The target is a DUF1934 domain-containing protein from Mycoplasmatota, possibly one domain of the full protein.

Target sequence: MRVKFSSLIKSPQSEDQKIAFESKLEKEEEISIDTQEPFTSYTFTNPENKGVLRIEIYNNKALLITEFSTIVLDKEQKHTIEYNTTYGQMFLESSLQLLSKTENEVNIHYSLYTLKGELVGQYFVVLEIEN

Starting nanobody binder: QVQLQESGGGLVQAGGSLRLSCAASAAISRPFLMGWYRQAPGKERAAAAAADIEGDTFAADSVKGRFTISRDNAKNTVYLQMNSLKPEDTAVYYCAADIVDILQRTYWGQGTQVTVSS

In silico complex, binder last:
């Protein structure tokens, strides 16, 4: 099983960027022990830096998990995101605009803000699943 | 393709000053964090100073009080004012810019030499 990952990135005073790659996918259907919510996990590697990405899709939320942060995206509320840097921990606020999932496609549109409300970026993530 | 444009290095006598600048290209996302690392001869690259998008600054203990970082968000540019320079400050200074996205990318400049003579 493989995934085609892409992210369109829009940020203030910068040109739009698009990142895309294809990778081997580990997809699992799971149930959260804590909340009993069903979710699908999508785990794959960025081929450029060998970094592992884990994306968990629930009915009304998503977790975007990397070694540097977990971005929590929730349809009903904003979340504070801890982002680790060489200079220490920094904090951002997430806002989810769209979360959709089909058998072969996941779409995640979200924004990140500073705690003072400055827009850091808008992100348009697509997973295309190839069986 | 040049993603970070550095300038301002050179040779200076001890006690002197230099100002470095680094501009992020519009071809990359607006960096959340921009700053400077330095690598002295025979040493590992180490963080020197950085500024975030809100203007909060960070500096290594070895440069506090002597180096001042500032950021111009309209130009996506950071400036490092280096005062009271010492021979120990001799290093290649690298601009670095952190992009916050799902991939957590860092862009690096080519480096600029700073040489402080006694």
């Amino acid at each position: 099983m493989r995934v085609k990952f892409s992210s369109l990135i829009k940020s203030p005073q910068s040109e739009d960027q698009k990142i895309a790659f294809e990778s081997k996918l580990e997809k699992e259907e799971e149930i959260s022990i804590d909340t009993q919510e069903p979710f699908t996990s999508y785990t794959f590697t960025n081929p450029e830096n060998k970094g592992v990405l884990r994306i968990e899709i629930y009915n009304n939320k998503a977790l975007l998990i990397t070694e540097f942060s977990t971005i929590v995206l929730d349809k009903e509320q904003k979340h504070t995101i801890e982002y680790n840097t060489t200079y220490g921990q920094m904090f951002l606020e997430s806002s989810l605009q769209l979360l959709s999932k089909t058998e072969n496609e996941v779409n995640i549109h979200y924004s990140l803000y500073t705690l003072k409300g400055e827009l850091v970026g808008q992100y348009f993530v697509v997973l295309e699943i190839e069986n | 393709q040049v993603q970070l444009q550095e300038s301002g290095g050179g040779l200076v006598q001890a006690g002197g000053s230099l100002r470095l600048s680094c501009a992020a290209s519009a071809a990359i996302s607006r960096p959340f964090l921009m700053g400077w690392y330095r690598q002295a001869p025979g040493k590992e690259r180490a963080a020197a100073a950085a500024a975030d998008i809100e203007g909060d600054t960070f500096a290594a203990d070895s440069v506090k009080g002597r180096f001042t970082i500032s950021r111009d968000n309209a130009k996506n540019t950071v400036y490092l004012q280096m005062n009271s320079l010492k021979p120990e400050d001799t290093a290649v200074y690298y601009c670095a810019a952190d992009i916050v996205d799902i991939l957590q990318r860092t862009y690096w400049g080519q480096g600029t030499q700073v040489t402080v003579s006694s």

The site spans target strands carrying hydrophobic residues such as F5, I9, I19, L53, Y83 and M90, and loops around S14, E48, Y87 and K116. Numbering is sequential along each chain, not by an antibody scheme. All structures and outcomes are computed, not measured. Each variant is compared with the parent sequence, the best design up to that point.

Problem: In the model, does I99V+D101K tighten or loosen the complex?

Solution: It loosens the modelled complex. In the binder's CDR3, position 99 loses a glancing contact with target Y83, while K101 keeps target I9 but trades Y123 for I19. Binder F32 and L103 also lose some packing. These losses may explain the decline, but neither substitution can be singled out.

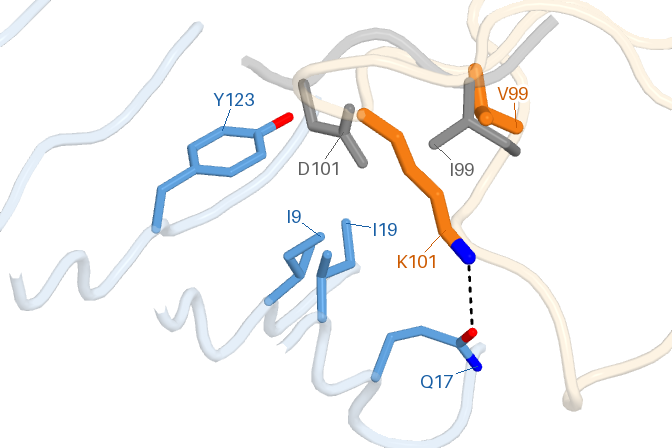
I99V+D101K beside target I9, Q17, I19 and Y123, with old side chains gray, new ones orange and target residues blue. Throughout, dashed lines are the polar contacts of just the one model drawn; a bond that most other predictions lack is treated as absent in the text.

Problem: Should we expect L103I+Y107M to bind worse than the parent sequence?

Solution: No, predicted binding is about the same, and the parent stays. In CDR3, I103 keeps target L53 but exchanges F5 and I19 for N46. Binder Y107 only grazes target Q17, so methionine probably has little to lose there.

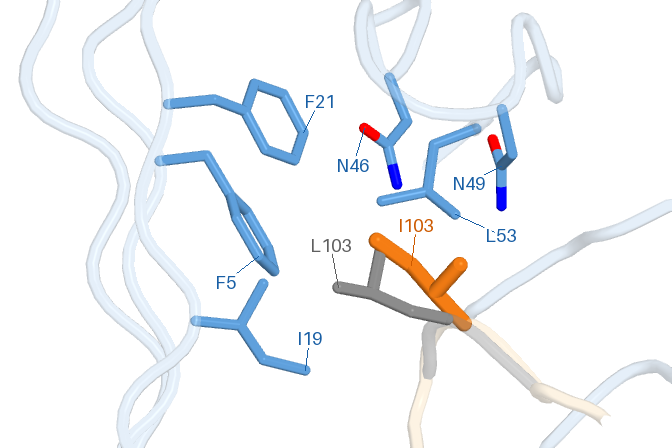
L103I among target F5, I19, N46 and L53.

Problem: Should I worry that D52W+L103M might harm binding?

Solution: Yes, binding is predicted to worsen. In CDR2, W52 rests against target Y87 and M90, where aspartate hardly reaches M90. Binder M103 keeps target L53 but leaves F5 and I19 for N46 and G51. CDR1 also loses backbone hydrogen bonds to target S11 and S14, which may outweigh the added packing.

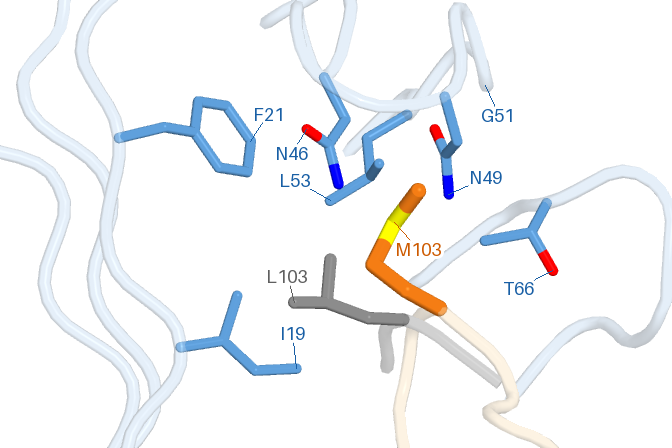
L103M near target I19, N46, G51 and L53.

Problem: Does F58Y+L103V strengthen the binder's predicted hold?

Solution: No, predicted binding stays roughly where it was, so the parent is kept. Y58 in CDR2 adds target M90 to its contact with Y87. The shorter binder V103 loses target L53 but retains F5 and I19, suggesting that a smaller branched side chain still suits this hydrophobic patch.

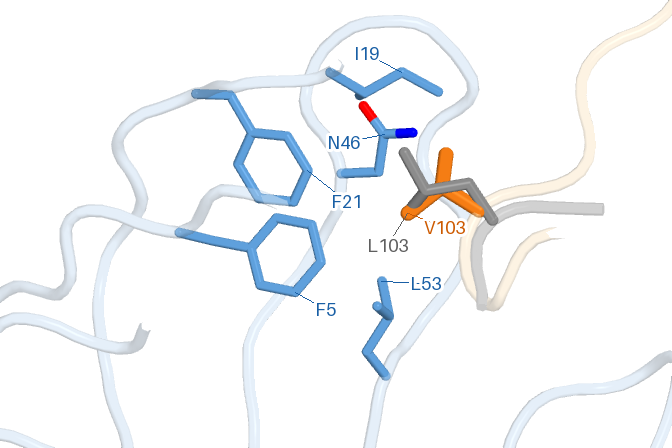
L103V facing target F5, I19, F21 and L53.

Problem: Does S29T+D101G disrupt the modelled association?

Solution: No, association is predicted to improve, and this variant becomes the parent sequence. In CDR1, T29 gives up hydrogen bonds to target Q17 and packs against I9. Binder G101 replaces packing on target I9 and Y123 with a backbone hydrogen bond to Y83. Nearby, the backbone of binder I102 bonds to target Y110, and binder R105 forms a salt bridge with target E48. Removing a charge from hydrophobic surroundings may let CDR3 settle, though either substitution could contribute.

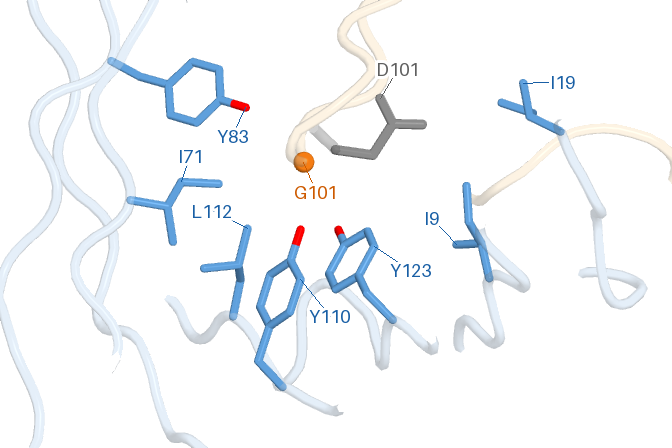
D101G amid target I9, Y83, Y110 and Y123.

Problem: Does R105T make the computed complex tighter or looser?

Solution: Neither; predicted binding is about the same, and the parent keeps arginine. Threonine at this CDR3 position loses the salt bridge to target E48 and finds no lasting partner, so that charge pair seems dispensable in this parent.

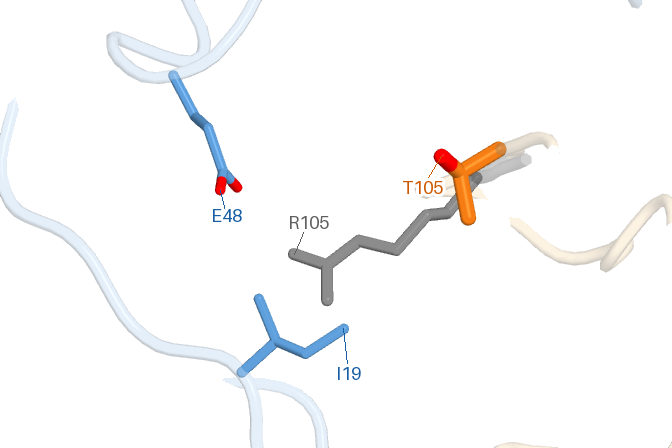
R105T opposite target I19 and E48.

Problem: Is L103F+R105P expected to bind worse than the parent sequence?

Solution: Yes, it is predicted to be far worse. Binder F103 keeps target F5 and F21, loses I19, and reaches F44, N46 and G51 through L53. Binder P105 loses the salt bridge, and CDR1 loses hydrogen bonds to target S11 and E15. The bulky ring or the proline's restricted backbone may shift how the binder sits, despite the wider local contact.

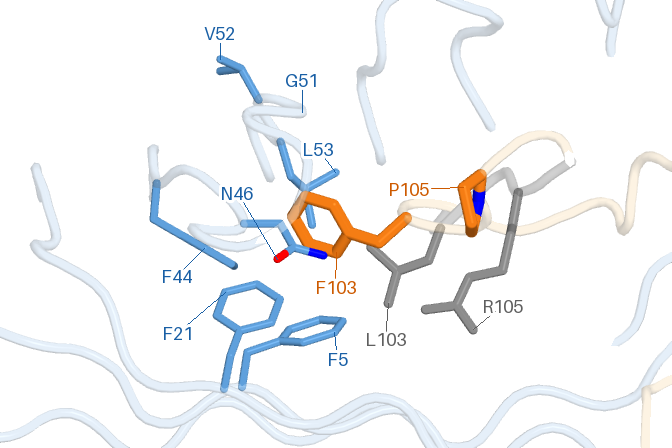
L103F+R105P with target F5, F21, F44, N46 and L53.

Problem: I'm worried I28A+V100W might wreck binding. Should I be?

Solution: Yes, predicted binding falls sharply. In CDR1, A28 loses the backbone hydrogen bond to target S14. In CDR3, W100 keeps valine's contacts with target Y83, L92 and Y123 and adds T85 and M90. CDR1 again loses bonds to target S11 and E15. That loosening is a plausible cause, but either substitution could produce it.

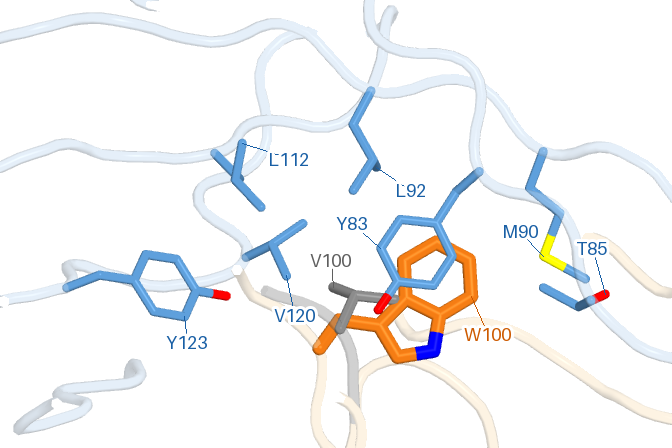
V100W against target Y83, T85, M90, L92 and Y123.

Problem: Does E54D strengthen the binder's modelled grip?

Solution: Yes, predicted binding strengthens, and D54 joins the parent sequence. This CDR2 residue still hydrogen bonds to target T114 and lies against T114 and K116, although it loses a bond to the K116 backbone. Binder R30 trades a salt bridge with target E118 for a hydrogen bond to the L119 backbone. The shorter acid may fit this loop better, but the contacts do not clearly explain the gain.

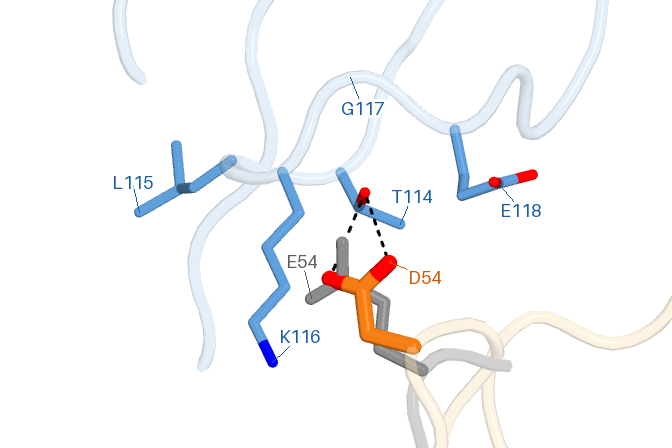
E54D beside target T114, K116 and E118.

Problem: Does A50L disrupt association in the model?

Solution: No, predicted association is essentially unaffected, and alanine stays. Either side chain at this CDR2 position meets target Y87. New hydrogen bonds from the binder's framework Y37 to the backbone of target T86 and Y87 bring no evident net benefit.

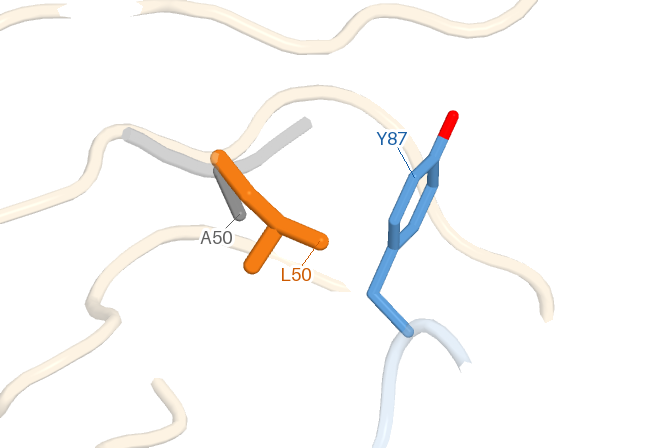
A50L next to target Y87.

Problem: Does T29P+G101L tighten or loosen the predicted complex?

Solution: The model finds it looser. Binder P29 keeps target I9 and adds Q17. Binder L101 reaches target I19 but forfeits glycine's backbone bond to Y83, while binder F32 and V100 both lose target L92. A large side chain at 101 may displace its neighbours, though it is not tested alone.

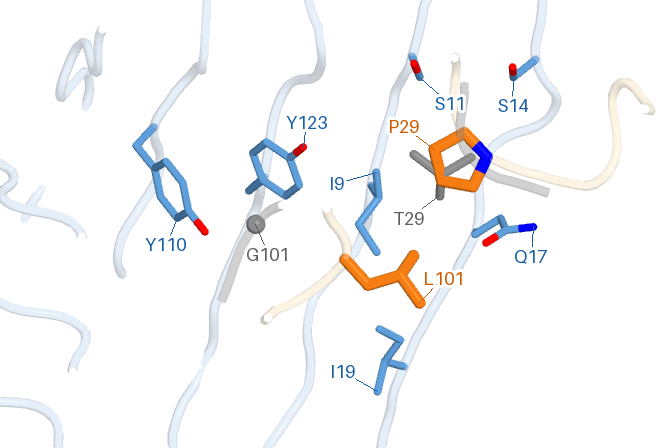
T29P+G101L near target I9, Q17 and I19.

Problem: Should T29N+L103R be expected to bind worse than the parent sequence?

Solution: Yes, its predicted binding is worse. Binder N29 touches target I9 as threonine does, while binder R103 keeps target I19 but loses F5. CDR3 also loses backbone bonds to target Y110 and Y123. Arginine's charge is plausibly a poor match for this hydrophobic patch, although the asparagine may contribute.

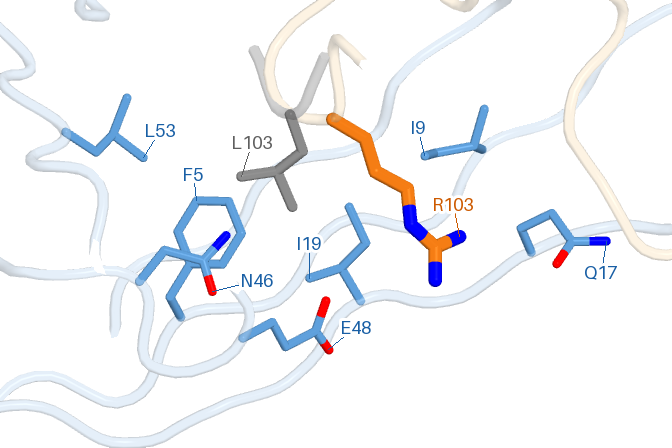
L103R among target F5, I19, E48 and L53.

Problem: Is there reason to fear that T29P+I102A harms binding?

Solution: No, it is predicted to enhance binding, and both substitutions enter the parent sequence. Binder P29 packs against target Q17 as well as I9, and its rigidity may steady CDR1. In CDR3, A102 gives up target F5, L53, I55 and L64 but keeps its backbone bond to Y110. Binder L103 gains target F21, binder R105 gains target I19, and binder R30 regains its salt bridge, perhaps offsetting the lost packing.

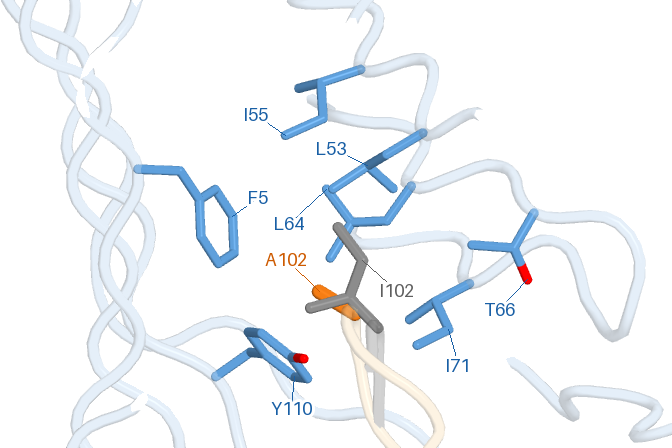
I102A facing target F5, L53, I55, L64 and Y110.

Problem: Does L33G strengthen the computed hold on the target?

Solution: No, predicted binding gets weaker. Leucine in CDR1 covers target T85 and M90, whereas glycine only brushes Y87. Binder F58 also loses target Y87 and M90. This lone substitution suggests that the leucine supports a shared hydrophobic cluster.

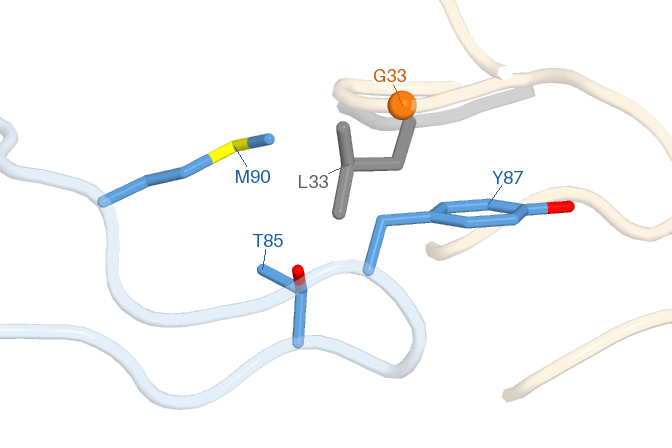
L33G beside target T85, Y87 and M90.

Problem: Does I28T+R105T disrupt the predicted association?

Solution: Yes, the modelled association weakens. Binder T28 preserves the backbone bond to target S14, but binder T105 loses both the salt bridge to target E48 and packing against I19 and E48. R105T alone is neutral in an earlier parent, so either arginine matters more now that it also packs, or I28T has a cost its contacts do not reveal.

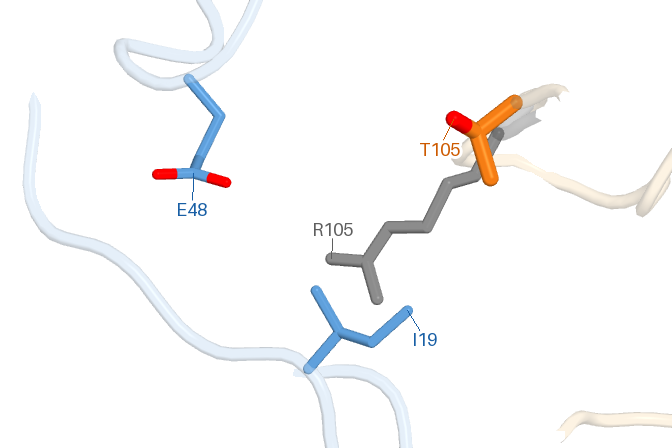
R105T with target I19 and E48.

Problem: In the model, is the complex tighter or looser with F58Y+A102I?

Solution: Neither; predicted binding is about level, and the parent stands. Binder Y58 meets target Y87 and M90 as phenylalanine does. Binder I102 recovers target F5, L53, I55 and L64, but binder L103 loses target F21 and binder R105 loses target I19. These exchanges may cancel, hinting that P29 contributes to the earlier gain from T29P+I102A.

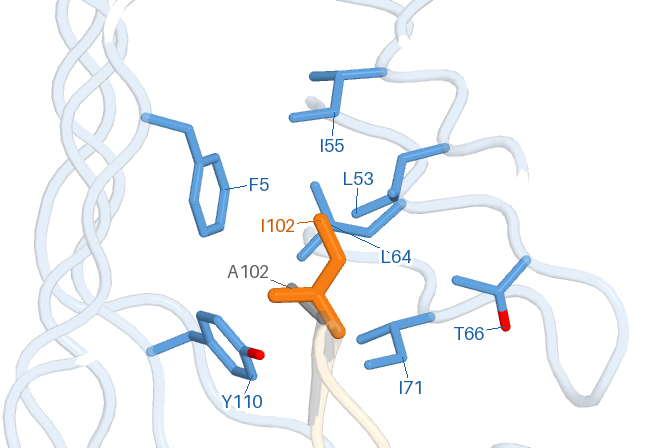
A102I among target F5, L53, I55, L64 and Y110.

Problem: Would G101L+R105K be predicted to bind worse than the parent sequence?

Solution: Yes, far worse in the model. Binder G101 lies lightly against target residues including Y83, Y110 and Y123, whereas leucine packs on I9 and I19. Binder A102 loses its bond to target Y110, and binder L103 loses target F5. Despite its positive charge, binder K105 keeps none of arginine's contacts. Crowding at 101 and the missing arginine could both contribute.

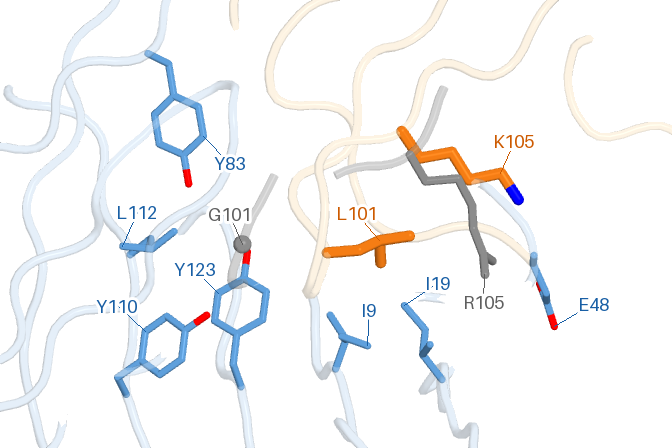
G101L+R105K near target I9, I19, E48 and Y110.

The best design overall is the T29P+I102A variant, which differs from the start by S29P+E54D+D101G+I102A. It is predicted to bind far better than the starting nanobody, with a confidently modelled interface.

Final sequence: QVQLQESGGGLVQAGGSLRLSCAASAAIPRPFLMGWYRQAPGKERAAAAAADIDGDTFAADSVKGRFTISRDNAKNTVYLQMNSLKPEDTAVYYCAADIVGALQRTYWGQGTQVTVSS

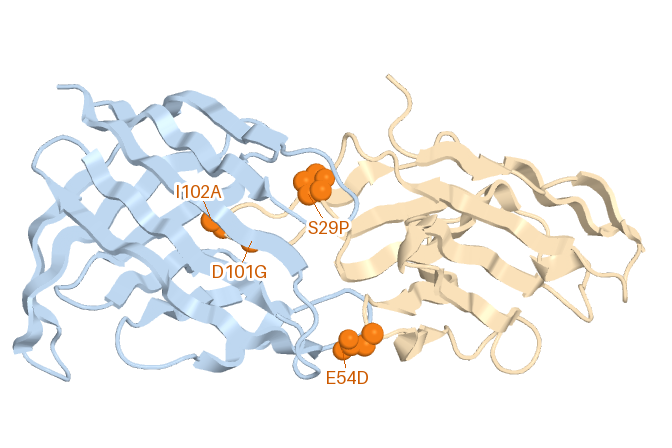
The whole final complex, with the target pale blue, the binder pale orange and side chains that differ from the start as orange spheres.

The predictions favor a binder whose CDR3 combines backbone hydrogen bonds with modest side chains. Binder V100 packs on target Y83 and L92, glycine occupies 101, and the backbones of 100 and 102 bond to target Y123 and Y110. Alanine or isoleucine can serve at binder 102. Leucine at 103 suits target F5, I19 and F21, with isoleucine and valine tolerated in paired substitutions. Binder Q104 hydrogen bonds to target T66 and Y83, and arginine is the safest choice at 105, opposite target E48.

Elsewhere, the predictions favor proline at binder 29 and intact CDR1 backbone bonds to target S11, S14 and E15. Binder F32, L33 and an aromatic residue at 58 cover the patch around target M90 and Y87, while aspartate at binder 54 suits target T114 and K116. They argue against stripping the side chain from binder 33. On evidence from paired substitutions only, they also discourage lysine or leucine at 101, methionine, phenylalanine or arginine at 103, tryptophan at 100, proline or lysine at 105, and alanine or threonine at 28. Extra local packing tends not to pay when backbone hydrogen bonds are lost elsewhere.